# Editing a nanobody against an Erythrobacter protein

The target is a short chain dehydrogenase-like proteobacteria domain-containing protein from Erythrobacter.

Target sequence: MTLAQYHVSDLPEGPLQASAVFFAGHLDAVREAMGKGDLVIVLPPAGPDHTDWRQSLARDLARDAAPTRVNVIGAGDETQCRALIGYLAGAKGVTGHYAQTHD

Starting nanobody, numbered sequentially along the chain: DVQLVESGGGLVQAGGSLRVSCAASGRTSSIYFMGWFRQAPGKEREFVAAIAWSVNLMYYADSVKGRFTISRDSAKNTVYLQMNSLKPEDTAVYYCAARVTNFIRDVDEPSSYNYWGQGTQVTVSS

A model of the two together, with the target as the first chain:
Amino acid sequence: MTLAQYHVSDLPEGPLQASAVFFAGHLDAVREAMGKGDLVIVLPPAGPDHTDWRQSLARDLARDAAPTRVNVIGAGDETQCRALIGYLAGAKGVTGHYAQTHD
Amino acid sequence: DVQLVESGGGLVQAGGSLRVSCAASGRTSSIYFMGWFRQAPGKEREFVAAIAWSVNLMYYADSVKGRFTISRDSAKNTVYLQMNSLKPEDTAVYYCAARVTNFIRDVDEPSSYNYWGQGTQVTVSS
Repeated sequence: MTLAQYHVSDLPEGPLQASAVFFAGHLDAVREAMGKGDLVIVLPPAGPDHTDWRQSLARDLARDAAPTRVNVIGAGDETQCRALIGYLAGAKGVTGHYAQTHD
Repeated sequence: DVQLVESGGGLVQAGGSLRVSCAASGRTSSIYFMGWFRQAPGKEREFVAAIAWSVNLMYYADSVKGRFTISRDSAKNTVYLQMNSLKPEDTAVYYCAARVTNFIRDVDEPSSYNYWGQGTQVTVSS
């Protein structure tokens, strides 16, 4: 059992700039991926000033995708991120969440 | 668009170590995943290890966990596979692979990868 992953490699450090880049560059591809089944979006790690836009993203995508699950991870610590992706693969009903793993 | 060149293969005694490298060139900014696969004579190409380029996540086949380490040098667009505690069953041609899209379902499937190197032979003698 696998959970599909959508990875984002680079985003600007400022939250306004990062959200603008995400929506301009990735939203269409993410929506296409959601049409193929449950998804986790893997973002670079970010400070707490990014939490608002990342949480809103997860919630809005999950509403758009229902009943398909969509969750968002800020990928800091590799071990924690891998464990969270594994958890999400089996967690029916878990959708619309953002979690940041820490180094 | 992307060219992959493996190097570092050779003959090594069981229990020994070897590091293979894969240098990427061309449109390397589009790479999201890099992987190592291997193929022994008469067998299917099998997954060894992969790394998600953007967030430094590593994946390993059960048969190599604890013995092999994948790593990258983003400045050189190079991925490495450090192979320790080598066994005769590790003998194979090792192929580097790259995926240039940021969506992936099956990291361990050859069909998930867009570009492939020519391979480097690793031979482990008993």

Every structure and every effect on binding here is computed, not measured in an experiment.

## 1. Positions 54 and 57

In the binder's CDR2, S54 rests against target S9, and L57 against target E78 and C81. Does S to M at position 54, with L to F at position 57, improve affinity?

No, predicted affinity drops. The candidate has no reliable pose, and either larger side chain could be responsible.

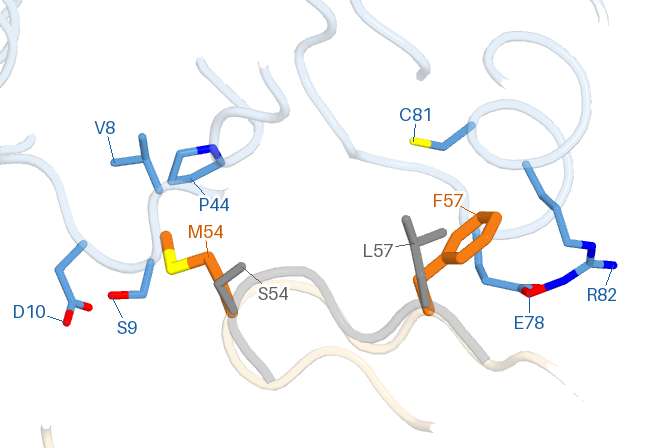
S to M at 54 and L to F at 57, overlaid on the starting pose, with old side chains gray, new ones orange and target residues, including S9, E78 and C81, blue. Each close-up shows one of several predicted models, with close polar atoms joined by dashes; the description keeps to bonds found in a majority of the models.

## 2. Positions 32 and 55

Binder Y32, in CDR1, grazes target H7 and S9, while binder V55 meets target A75. Is Y to F at position 32, with V to I at position 55, a gain-of-binding candidate?

No, it loses predicted binding. Its placement is uncertain, so contacts cannot explain the loss.

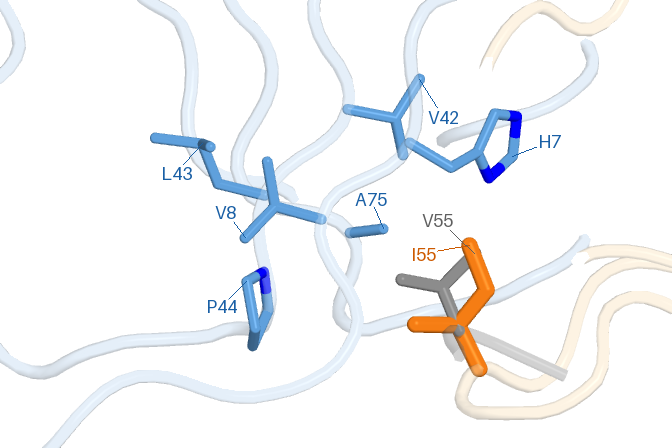
V to I at 55, overlaid on the starting pose near target V42 and A75.

## 3. Position 58

Binder M58 lies against target E78, and its backbone hydrogen-bonds to target R82. Does M to E at position 58 help or hurt?

It is predicted to hurt. No dependable pose emerges, though repulsion between the new glutamate and target E78 is plausible.

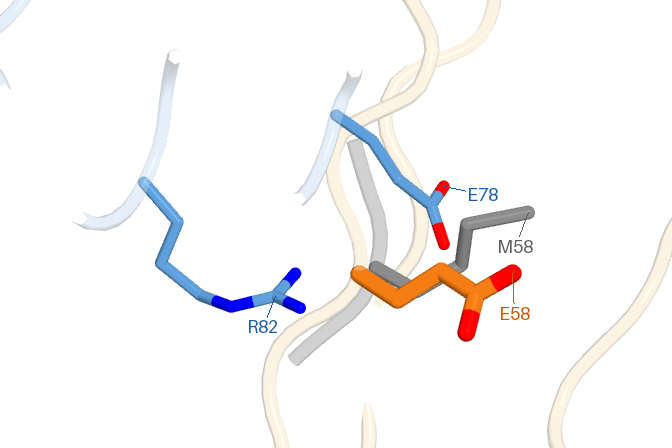
M to E at 58, with target E78 and R82.

## 4. Positions 103 and 105

In CDR3, binder F103 nestles against target A4, A33 and L39. Binder R105 touches target A4 and hydrogen-bonds to the backbone of target K36. Does binding rise after F to Y at position 103 and R to P at position 105?

Yes, predicted binding rises sharply, and this candidate becomes the current lead. Y103 keeps the old contacts and adds target K36, while P105 only brushes target T2, L3 and A4. Binder D106 gains contact with target M1 and a hydrogen bond to target T2's backbone. Tyrosine may fill its site better and proline may stiffen the loop, but their contributions cannot be separated.

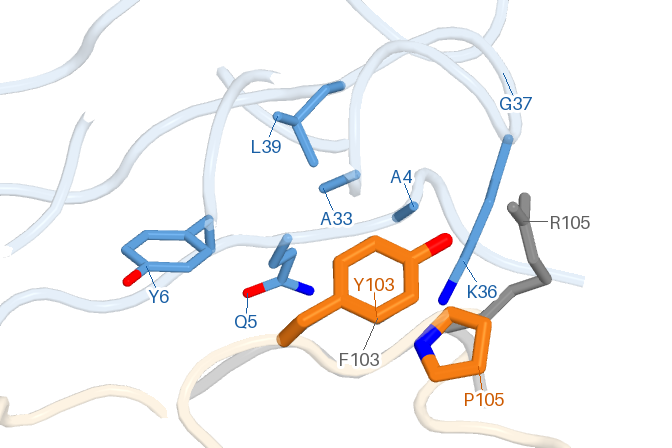
F to Y at 103 and R to P at 105, with target A4, A33, K36 and L39.

## 5. Position 57

Binder L57 now sits against C81 and R82 on a target helix. Does L to F at position 57 alone improve affinity?

No, modelled affinity drops. The ring touches target E78, C81 and I85, but hydrogen bonds from binder M58 to target E78 and binder D108 to target M1 disappear. Its bulk may nudge the nanobody out of position.

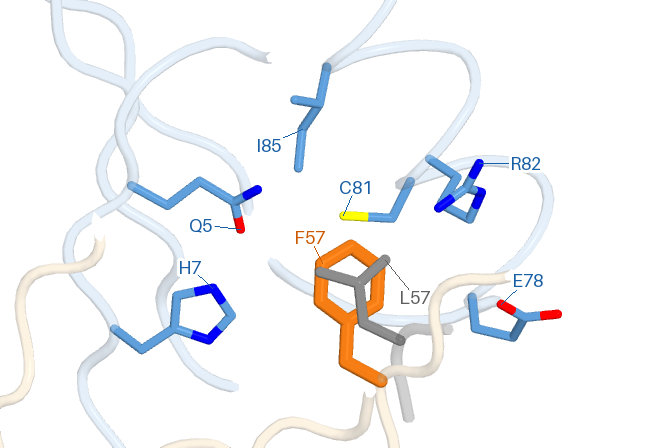
L to F at 57, with target E78, C81, R82 and I85.

## 6. Position 105

Binder P105 skims target T2, L3 and A4. Should P to V at position 105 count as a gain of binding?

No, it loses computed binding. Valine presses more firmly on target T2 and A4, yet binder D106 lets go of target M1 and the T2 backbone. Loop shape may matter more here than direct contact.

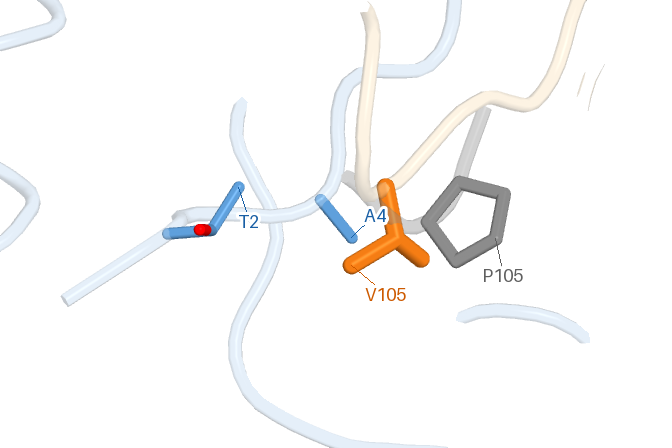
P to V at 105, with target T2 and A4.

## 7. Position 32

Binder Y32 lies just within reach of target H7 and S9. Does Y to Q at position 32 help or hurt?

Neither, by prediction, so the current lead stays. Glutamine only grazes target H7, suggesting that the tyrosine ring contributes little.

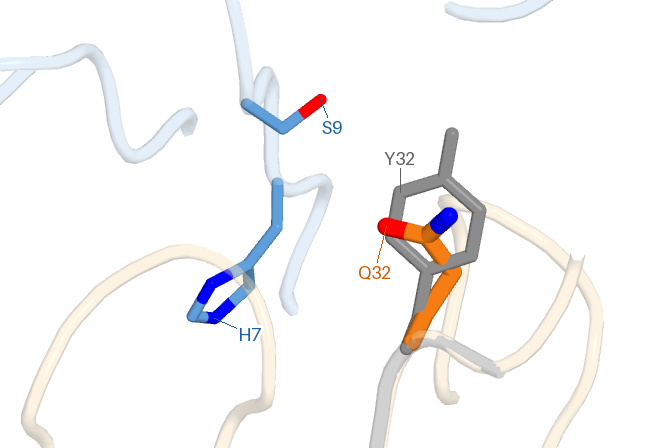
Y to Q at 32, with target H7 and S9.

## 8. Positions 54 and 106

Binder S54 touches target S9. Binder D106 meets target M1 and hydrogen-bonds to target T2's side chain and backbone. Does binding rise after S to N at position 54 and D to I at position 106?

No, predicted binding falls steeply. N54 still touches target S9, but I106, with its nonpolar side chain, merely leans on target T2. Binder V107 and D108 also lose hydrogen bonds to the target's N-terminus. That implicates the aspartate's removal, though neither edit is tested alone.

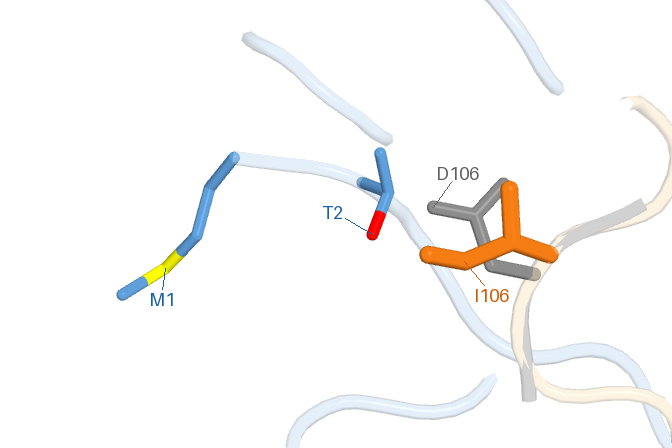
D to I at 106, with target M1 and T2.

## 9. Position 33

Binder F33, in CDR1, lies against H7 on a target strand. Does F to S at position 33 improve affinity?

No, computed affinity drops sharply. Serine makes no lasting target contact, probably because it is too short, and binder V107 loses its backbone hydrogen bond to target T2.

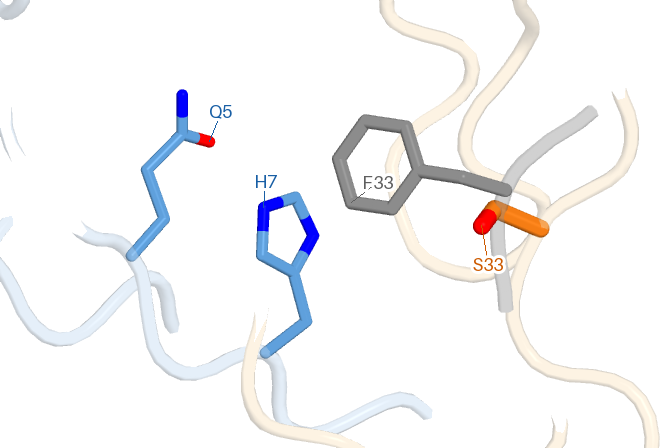
F to S at 33, with target Q5 and H7.

## 10. Position 33

The current lead still has F33 against target H7. Is F to Y at position 33 a gain-of-binding edit?

Yes, it gains predicted binding and becomes the current lead. Tyrosine keeps target H7 while also touching and hydrogen-bonding to target Q5. The added hydroxyl likely supplies a polar partner without sacrificing the ring's fit.

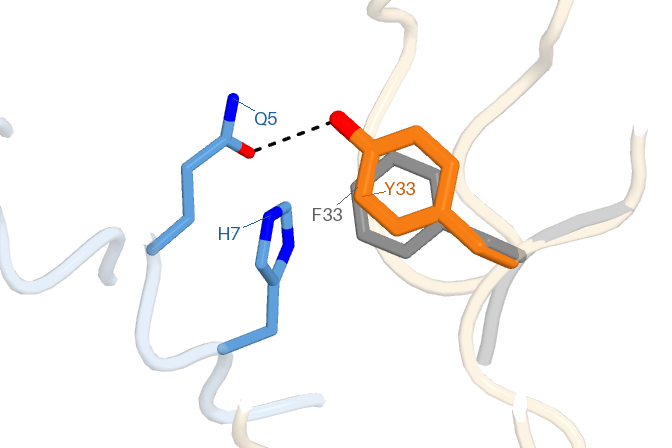
F to Y at 33, with target Q5 and H7.

## 11. Position 103

Binder Y103 fits among target A4, A33, K36 and L39. Does Y to W at position 103 help or hurt?

It hurts badly in the prediction. The model cannot settle on a pose; tryptophan's double ring may be too large for the site.

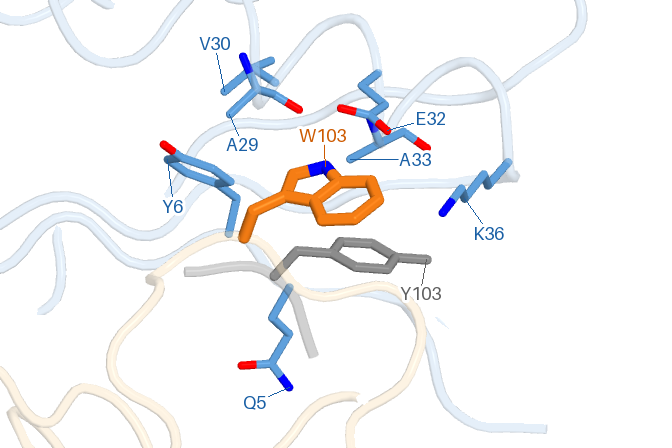
Y to W at 103, with target Y6, A33 and K36.

## 12. Positions 54 and 107

Binder S54 touches target S9, and binder V107's backbone hydrogen-bonds to target T2. Does binding rise after S to H at position 54 and V to A at position 107?

No, modelled binding falls a long way. Both contacts survive, and only binder M58's backbone bond to target E78 disappears. The contacts explain little of so large a loss, and either edit could be the cause.

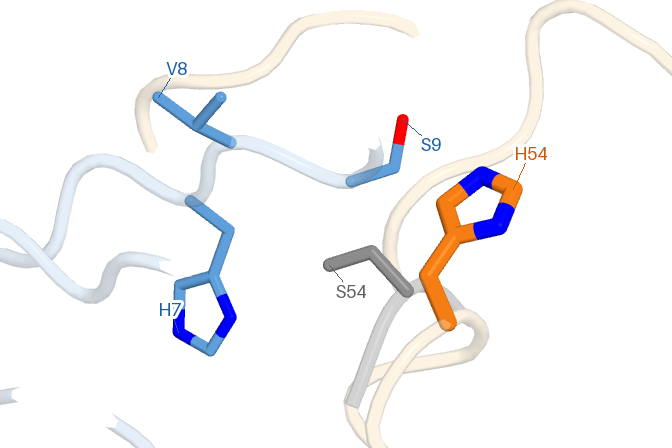
S to H at 54, with target H7, V8 and S9.

## 13. Position 105

Binder P105 makes only glancing contact with target T2, L3 and A4. Does P to L at position 105 improve affinity?

No, predicted affinity drops steeply, with no trustworthy pose. As with valine, giving up proline's rigid backbone may unsettle CDR3.

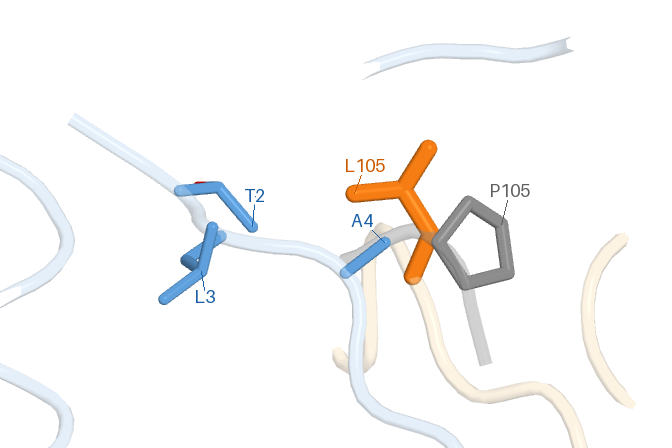
P to L at 105, with target T2, L3 and A4.

## 14. Position 33

Binder Y33 touches target Q5 and H7, hydrogen-bonding to the former. Should Y to I at position 33 count as a gain of binding?

No, it loses much of its predicted binding. Like serine, isoleucine holds no stable target contact. This position seems to need an aromatic ring's reach and flat face, beyond simple hydrophobicity.

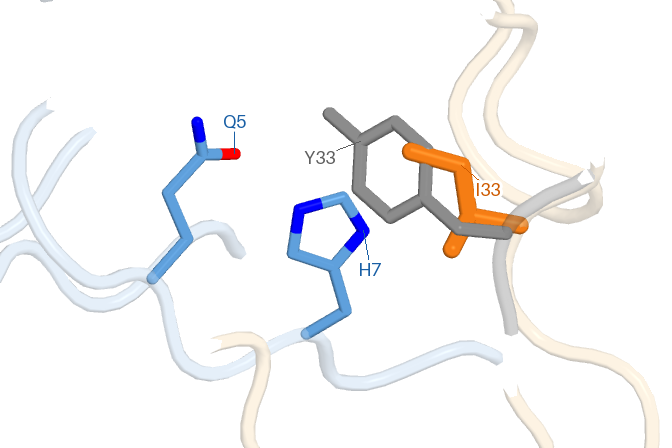
Y to I at 33, with target Q5 and H7.

## 15. Position 32

Binder Y32 remains at the fringe of target H7 and S9. Does Y to I at position 32 help or hurt?

It is predicted to help, and this candidate becomes the current lead. Isoleucine settles against target H7, although binder M58 loses its backbone bonds to target E78 and R82. A branched, nonpolar side chain may fit the histidine better than tyrosine or glutamine does.

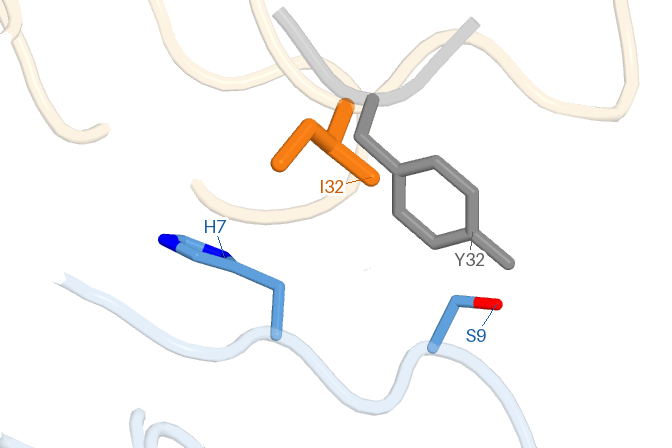
Y to I at 32, with target H7 and S9.

## 16. Position 103

Binder Y103 bridges target A4, A33, K36 and L39. Does binding rise after Y to S at position 103?

No, computed binding falls sharply, and the pose is uncertain. Serine probably leaves the site empty. Together with tryptophan, this suggests that a single ring is the size that fits.

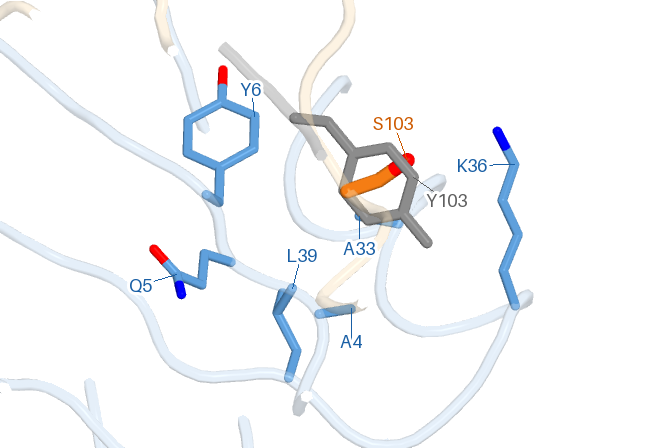
Y to S at 103, overlaid on the current lead's pose near target A4, A33, K36 and L39.

## 17. Position 54

Binder S54 now only brushes target S9. Does S to D at position 54 improve affinity?

No, predicted affinity holds about steady, and the current lead stays. Aspartate touches and hydrogen-bonds to target S9, but the cost of shedding water may offset the new bond.

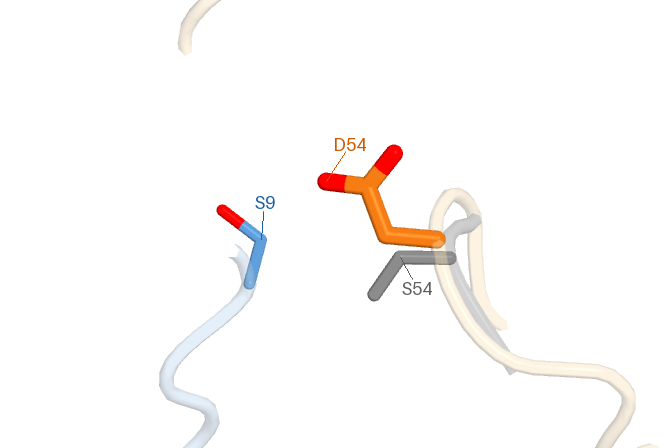
S to D at 54, with target S9.

## What this target wants

The best design is candidate 15, carrying Y to I at position 32, F to Y at positions 33 and 103, and R to P at position 105. Its modelled interface is confident, and its predicted binding far exceeds the start's.

Final sequence: DVQLVESGGGLVQAGGSLRVSCAASGRTSSIIYMGWFRQAPGKEREFVAAIAWSVNLMYYADSVKGRFTISRDSAKNTVYLQMNSLKPEDTAVYYCAARVTNYIPDVDEPSSYNYWGQGTQVTVSS

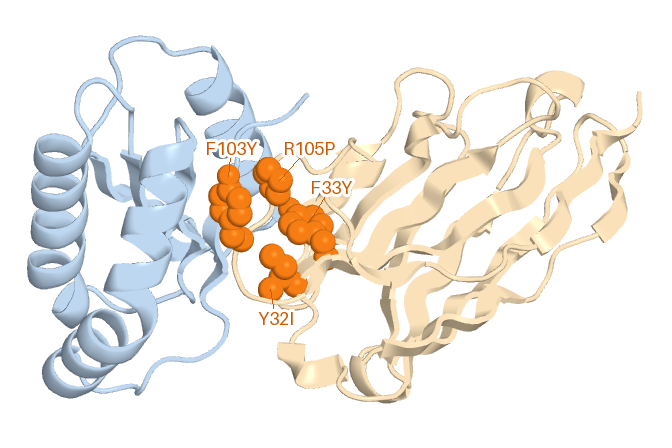
The final complex, with the target pale blue, the binder pale orange and side chains that differ from the start as orange spheres.

The predictions favor a CDR3 that runs along the target's N-terminal stretch, with binder N102 and I104 pairing backbone to backbone with target H7 and Q5. They favor tyrosine at binder position 103 and proline at 105, followed by D106, V107 and D108 hydrogen-bonding to target M1 and T2.

In CDR1, they favor isoleucine at 32 against target H7 and tyrosine at 33 spanning target Q5 and H7. In CDR2, leucine at 57 suits the target helix bearing C81, R82 and I85, while binder N56 and Y59 hydrogen-bond to target E78 and Q5.

On the binder, the predictions argue against losing the ring at 33, tryptophan or serine at 103, valine or leucine at 105, phenylalanine at 57 and glutamate at 58. Replacing D106 or V107 and putting bulk at 54 also look risky, though those edits appear only in pairs.